The target is a putative secreted protein from Stegomyia.

Target sequence: MLTYAVIGLVTMTVFTTVTGSNYYVPRTKRNWTEAVERCDCYGMQLAVVDTAEKHDAVAQAIKSSAIFSQWWTDVWIGASDILEEGVFRWQSTGETLNYTNWKAGQPNNYDGEEHCVHLQYISMVGFKWNDDQCSKKKYFICEKVCQSTQIVNNELGERRIRY

Starting minibinder sequence: MEELKRELRRALDQLKAWKQDLVMYRGLLARIRNNDGEDPDDKRDIMDPIREEMATTERYIVRVKRYIVELRRRIAEARAAQ

Computed backbone of the complex, before any changes:
């Protein structure tokens, strides 16, 4: 019902000054952990790309951003195997990956180090997922945190859905 | 035996994919280098990540080749122990 912060609360966040975009692509490179923290500071999260529809939306946001190169563009997204080597999970939800779009032969673990997931745009190939050492600095993409107030009540009450 | 053979097939497929990646990266570097529409500083900023990816891929190729040799040895041992 009151899913919009028409109550003025929406105006209190950085994403209320955005033209309604669900995504933000800062012009700075960060390692993966820093990227997670920076998105959190914006009231957003490092993007969760768990459907083909979200993959297309994220790809379009990156292509429209100032950091896009038609030759080669690397952008962190919100998955890693930091908690359990070889098992990739979304940071914000803890869920293992279901939808994926890996480049052929990925992911791999021949480094024996923690790996994080990025979208990689390559000229004439397009966007694919790759894994890389989490300590490397790349551009990153934040997404808005979906906060819907699910109101289910016979007594005309309000319920909040926590994330 | 069958698990070793499956792992060998996966390793060979991985090696093939990485070799194809190197060919593609070299071609991409050549195209960027020859593109008159990019200034030199921008070219370097674009090419450096590609070169880093190539170096990583080359390290992985060395490792998977060693692993393939080991897998073939283990398969041969399993056959002899039959």
């Amino acid at each position: 019902m009151l899913t919009y912060a028409v109550i003025g609360l929406v105006t209190m966040t950085v994403f209320t000054t955005v033209t309604g975009s669900n995504y933000y692509v800062p012009r700075t490179k960060r390692n993966w952990t820093e990227a997670v923290e920076r998105c959190d500071c914006y009231g957003m999260q490092l993007a969760v790309v768990d459907t083909a529809e979200k993959h297309d939306a994220v790809a379009q946001a990156i292509k429209s951003s100032a950091i896009f190169s038609q030759w080669w563009t690397d952008v962190w997204i919100g998955a890693s195997d930091i908690l359990e080597e070889g098992v990739f999970r979304w940071q914000s939800t803890g869920e293992t990956l279901n939808y994926t779009n890996w480049k052929a032969g990925q992911p791999n673990n021949y480094d024996g180090e923690e790996h994080c997931v990025h979208l990689q745009y390559i000229s004439m190939v397009g966007f694919k997922w790759n894994d890389d050492q989490c300590s490397k600095k790349k551009y990153f993409i934040c997404e808005k945190v979906c906060q819907s107030t699910q109101i289910v009540n016979n007594e005309l009450g309000e319920r909040r859905i926590r994330y | 035996m069958e698990e070793l053979k499956r792992e060998l097939r996966r390793a060979l497929d991985q090696l093939k994919a990485w070799k194809q990646d190197l060919v593609m990266y070299r071609g991409l570097l050549a195209r960027i280098r020859n593109n008159d529409g990019e200034d030199p500083d921008d070219k370097r900023d674009i090419m450096d990540p590609i070169r880093e990816e190539m170096a990583t891929t080359e390290r992985y190729i060395v490792r998977v080749k060693r692993y393939i040799v080991e897998l073939r040895r283990r398969i041969a041992e399993a056959r002899a122990a039959q």

All structures and binding effects here are predicted by computation, not measured in a laboratory.

In trial 1, swapping the binder's Ile50 to Lys and Arg63 to Lys is predicted to leave a far weaker binder. Ile50 originally rests against target Trp72, while Arg63 lies against target Tyr110 and hydrogen-bonds to its backbone. The variant cannot be placed reliably, perhaps because a charge replaces a hydrophobic contact. The starting sequence remains the working design.

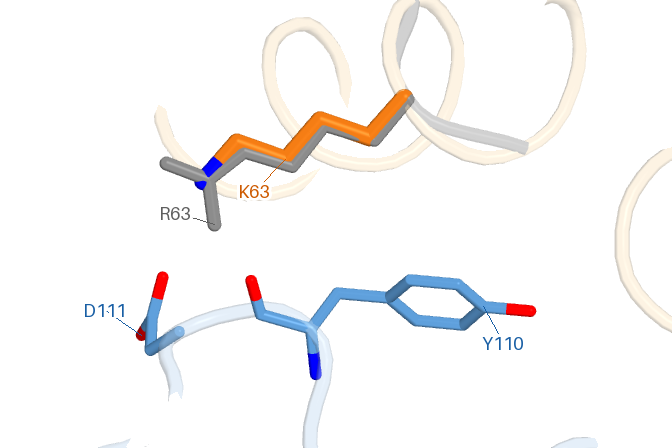
Arg63 to Lys near target Tyr110 and Asp111, overlaid on the earlier pose, with the old side chain gray, the new one orange and target residues blue. These views use one predicted model apiece and draw its polar contacts as dashes; only those that persist from model to model count as bonds in the text.

Relative to the working design, Tyr60 to Arg strengthens the predicted association in trial 2. The tyrosine touches target Asn108 and hydrogen-bonds to Asp111. Arginine forms salt bridges with target Asp111 and Asp131 and a hydrogen bond to the Asp131 backbone, while binder Thr56 gains a hydrogen bond to target Lys136. The benefit may come from matching an acidic patch, from removing a bulky ring, or both. Arg60 is carried forward.

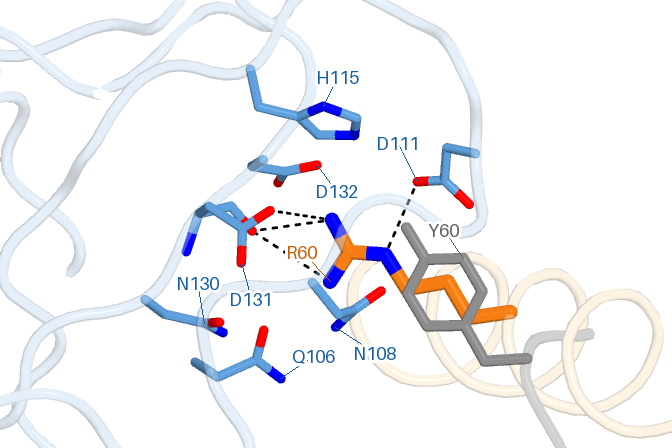
Tyr60 to Arg among target Asn108, Asp111 and Asp131.

With Ala11 to Ile and Leu28 to Met in trial 3, predicted affinity falls sharply. Ala11 only grazes target Tyr110, whereas Leu28 nestles against target Trp71 and Trp72. No dependable complex emerges. Leucine's branched shape may suit those rings better than methionine's, though either mutation could be responsible. Both are dropped.

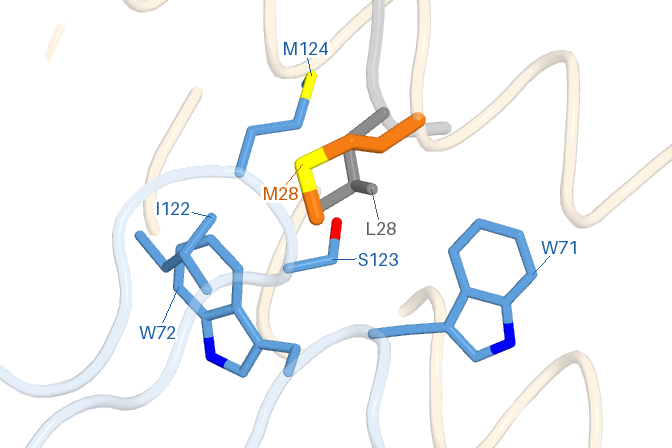
Leu28 to Met beside target Trp71, Trp72 and Ile122.

Trial 4 changes Tyr25 to Phe and Leu28 to Pro, and the computed call is far worse. Tyr25 contacts target Trp72 and hydrogen-bonds to target Lys103, but phenylalanine lacks the hydroxyl for that bond. Proline probably distorts the first helix and sacrifices Leu28's tryptophan contacts. The variant's placement is uncertain, and neither mutation is kept.

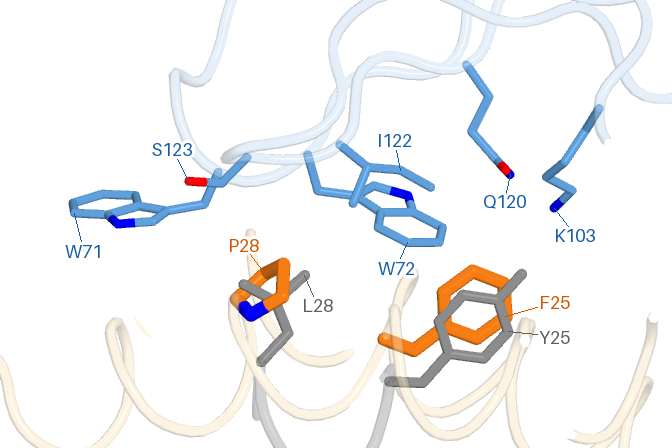
Tyr25 to Phe and Leu28 to Pro near target Trp71, Trp72 and Lys103.

With the working design as the baseline, Gln14 to Ala and Glu52 to Asp greatly raise predicted affinity in trial 5. Gln14 lies against target Gly105 and Tyr110; alanine just brushes Gly105, and binder Ala17 gains contact with target Ala104. Asp52 preserves the salt bridge to target Lys136, although it approaches the like charge of target Asp132. Shorter side chains may let the helices settle more comfortably, but the contacts do not explain so large a gain. Both mutations join the working design.

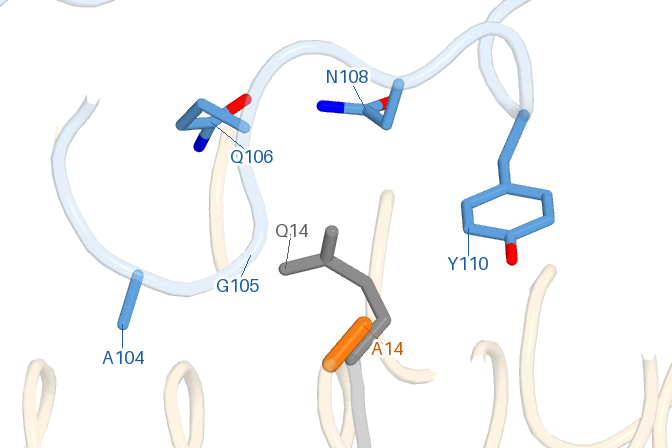
Gln14 to Ala beside target Ala104, Gly105 and Tyr110.

Trial 6, Asp21 to Trp with Ile50 to Trp, amounts to a large predicted setback. It removes Asp21's salt bridge to target Lys103 and enlarges the side chain facing target Trp72. Crowding is a plausible cause, but there is no trustworthy pose to confirm it. The pair is discarded.

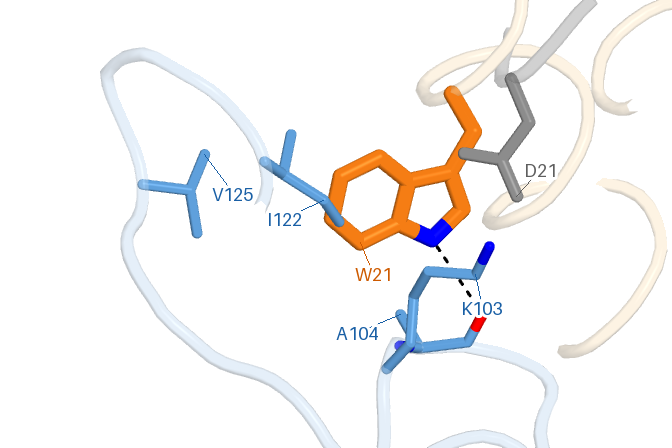
Asp21 to Trp near target Lys103, Ala104 and Ile122.

Swapping Arg31 to Leu in trial 7 is expected to leave an about equally good binder. Both side chains lean on target Trp71, suggesting that this contact depends on hydrocarbon surface more than charge. Binder Asn35 loses touch with the same tryptophan. Arg31 stays.

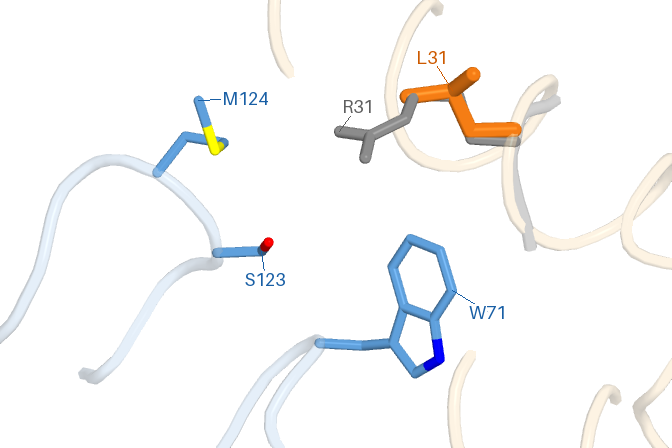
Arg31 to Leu beside target Trp71, Ser123 and Met124.

Relative to the working design, Ala11 to Val and Tyr67 to Arg leave the predicted association essentially unaltered in trial 8. Position 11 still skims target Tyr110, and arginine takes over Tyr67's contact with that ring. Both positions appear somewhat tolerant, and neither mutation is adopted.

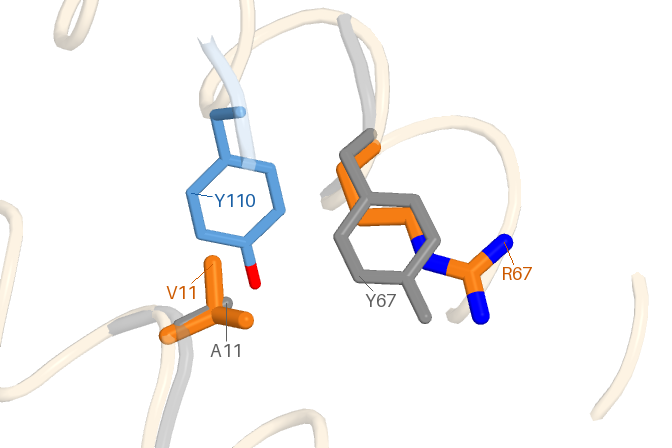
Tyr67 to Arg and Ala11 to Val around target Tyr110.

With Ala14 to Thr and Ile32 to Tyr in trial 9, modelled affinity falls. Threonine makes fuller contact with target Gly105, and tyrosine meets target Trp71 as isoleucine does. Binder Glu53 gains a hydrogen bond to target Gln120, while binder Arg60 loses contact with target Asn108. These shifts offer no clear explanation, and the working design stands.

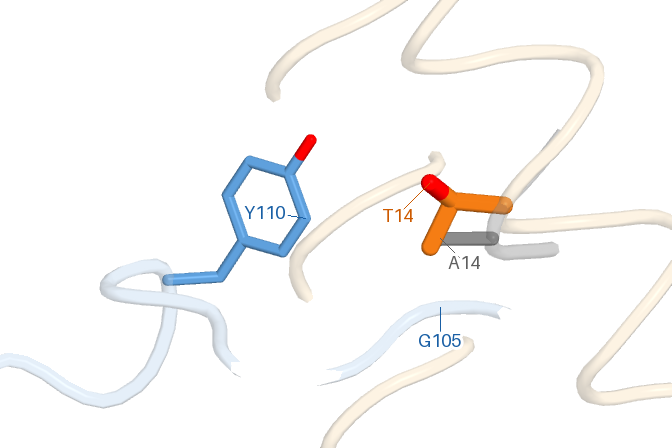
Ala14 to Thr near target Gly105 and Tyr110.

For trial 10, Leu28 to Ala and Val64 to Asp, the computed call is much worse. Alanine removes most of the side chain that meets target Trp71 and Trp72, and aspartate puts a charge where valine touches target Tyr110. Lost hydrophobic packing may be why no convincing binding arrangement appears. Both are set aside.

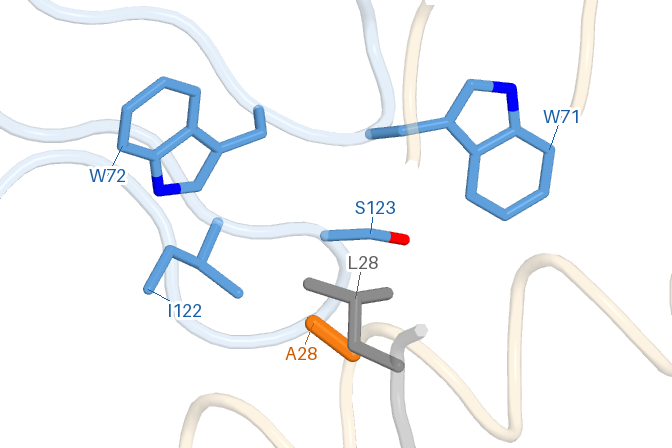
Leu28 to Ala facing target Trp71 and Trp72.

Taking the working design as the baseline, Ala14 to Ser and Arg60 to Leu keep predicted affinity about level in trial 11. Serine, like alanine, scarcely reaches target Gly105. Leucine retains contact with target Asn108 but gives up arginine's hydrogen bonds and its salt bridges to target Asp111 and Asp131. Unless serine compensates, those bridges seem dispensable, and the gain in trial 2 may owe much to removing tyrosine. Ala14 and Arg60 remain.

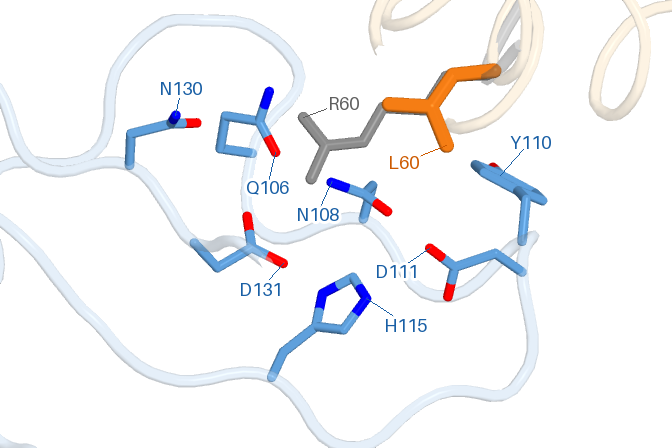
Arg60 to Leu among target Asn108, Asp111 and Asp131.

Trial 12, Trp18 to Tyr with Glu38 to Ile, is in sum a neutral change in predicted binding. Trp18 covers target Gly105, Asn108 and Tyr110; tyrosine trades some of that packing for hydrogen bonds to Asn108 and the Gly105 backbone. In the binder's loop, Ile38 settles against target Trp71, which glutamate hardly reaches. Among other shifts, binder Arg60 loses its bridge to target Asp111 and gains a hydrogen bond to target Asn130. Gains and losses may cancel, and the pair is not kept.

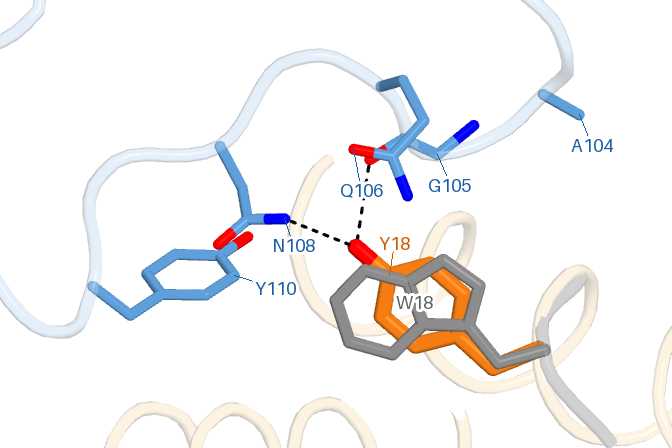
Trp18 to Tyr beside target Gly105, Asn108 and Tyr110.

Swapping Ala14 to Thr alone in trial 13 is predicted to leave a comparable binder. The closer contact with target Gly105 brings no evident benefit, so Ala14 stays. Because threonine is tolerated by itself, Ile32 to Tyr is the likelier cause of the loss in trial 9.

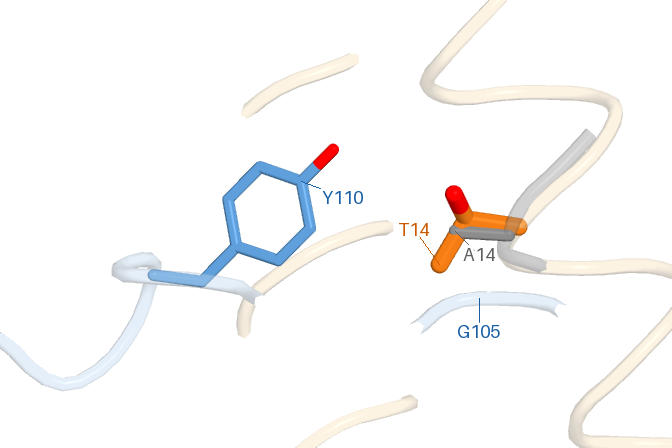
Ala14 to Thr with target Gly105 and Tyr110.

Relative to the working design, Glu38 to Ile and Pro49 to Ser strengthen the modelled association in trial 14. Ile38 again rests on target Trp71, while serine, like proline, only skirts target Lys29, Trp72 and Asp74. Binder Asp45 gains a salt bridge to target Lys29, and binder Met24 and Ile46 reach target Val125 and Ser69, respectively, although binder Asn35 leaves Trp71. Removing proline may relax the second helix, but neither mutation is tested alone. Both are carried forward.

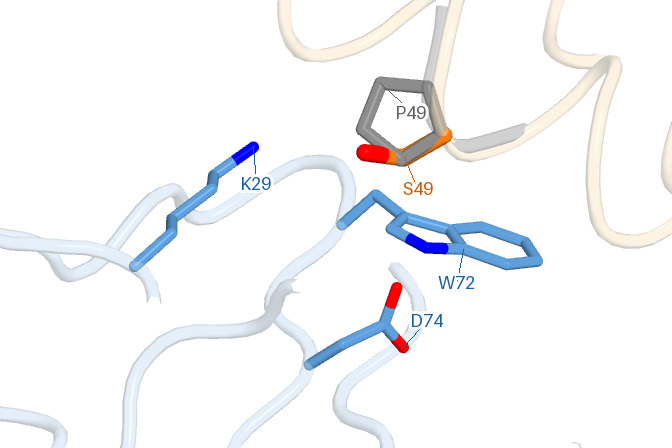
Pro49 to Ser near target Lys29, Trp72 and Asp74.

With Arg63 to Phe in trial 15, predicted affinity stays about where it is. Phenylalanine keeps the packing against target Tyr110 and Asp111 but loses the hydrogen bonds to their backbones, suggesting that covering this loop is sufficient. Arg63 is retained.

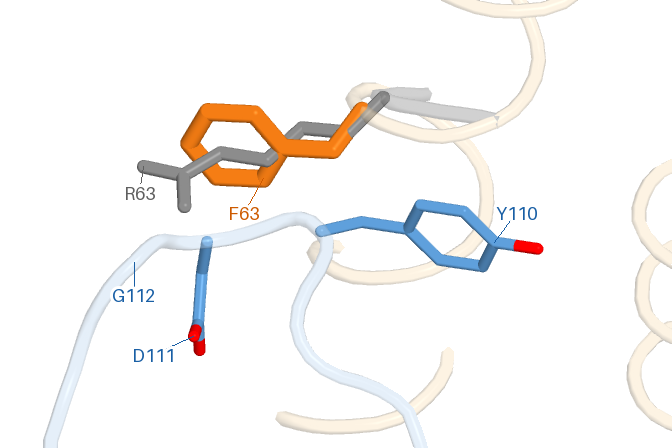
Arg63 to Phe beside target Tyr110, Asp111 and Gly112.

Trial 16 changes Ile46 to Glu and Arg60 to Glu, and the computed call is far worse. Ile46 normally contacts target Ser69 and Trp71, and Arg60 pairs with target Asp111 and Asp131. The variant has no reliable docked position. One glutamate may spoil a hydrophobic contact while the other repels the aspartates. Neither is kept.

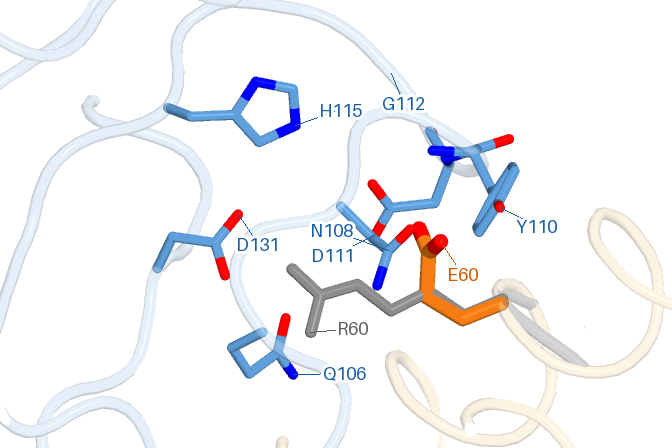
Arg60 to Glu, overlaid on the earlier pose, near target Gln106, Asp111 and Asp131.

The best design overall is that of trial 14, predicted to bind far better than the start. It carries Gln14 to Ala, Glu38 to Ile, Pro49 to Ser, Glu52 to Asp and Tyr60 to Arg.

Final sequence: MEELKRELRRALDALKAWKQDLVMYRGLLARIRNNDGIDPDDKRDIMDSIRDEMATTERRIVRVKRYIVELRRRIAEARAAQ

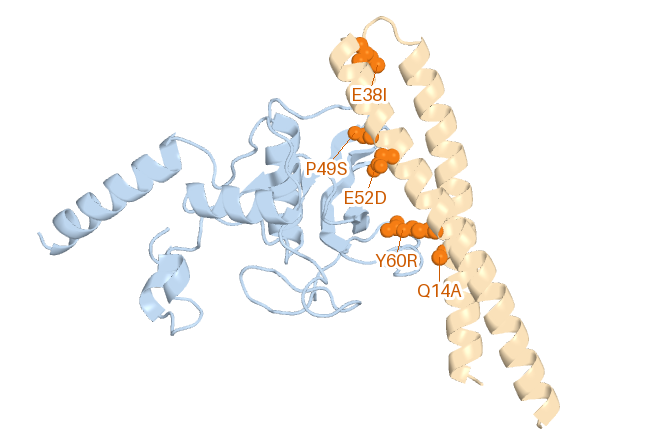
The final complex, with the target pale blue, the binder pale orange and side chains that differ from the start as orange spheres.

The predictions favor a binder that covers the target's aromatic side chains. Aliphatic residues at binder positions 28, 32, 38, 46 and 50 surround target Trp71 and Trp72, helped by binder Tyr25, which also hydrogen-bonds to target Lys103. Binder Trp18, Arg63, Val64 and Tyr67 cover target Tyr110, and positions 31, 63 and 67 appear to accept alternatives that preserve packing.

They also favor a small residue at binder position 14 together with Asp52 facing target Lys136, and Ser49 together with Ile38. At position 60, arginine is preferred to tyrosine, though leucine appears tolerable. The changes to avoid, all inferred from paired mutations, are replacing Leu28, adding bulky rings at 21, 32 or 50, putting charge at 46, 50 or 64, and placing an acid at 60 opposite the target's aspartates.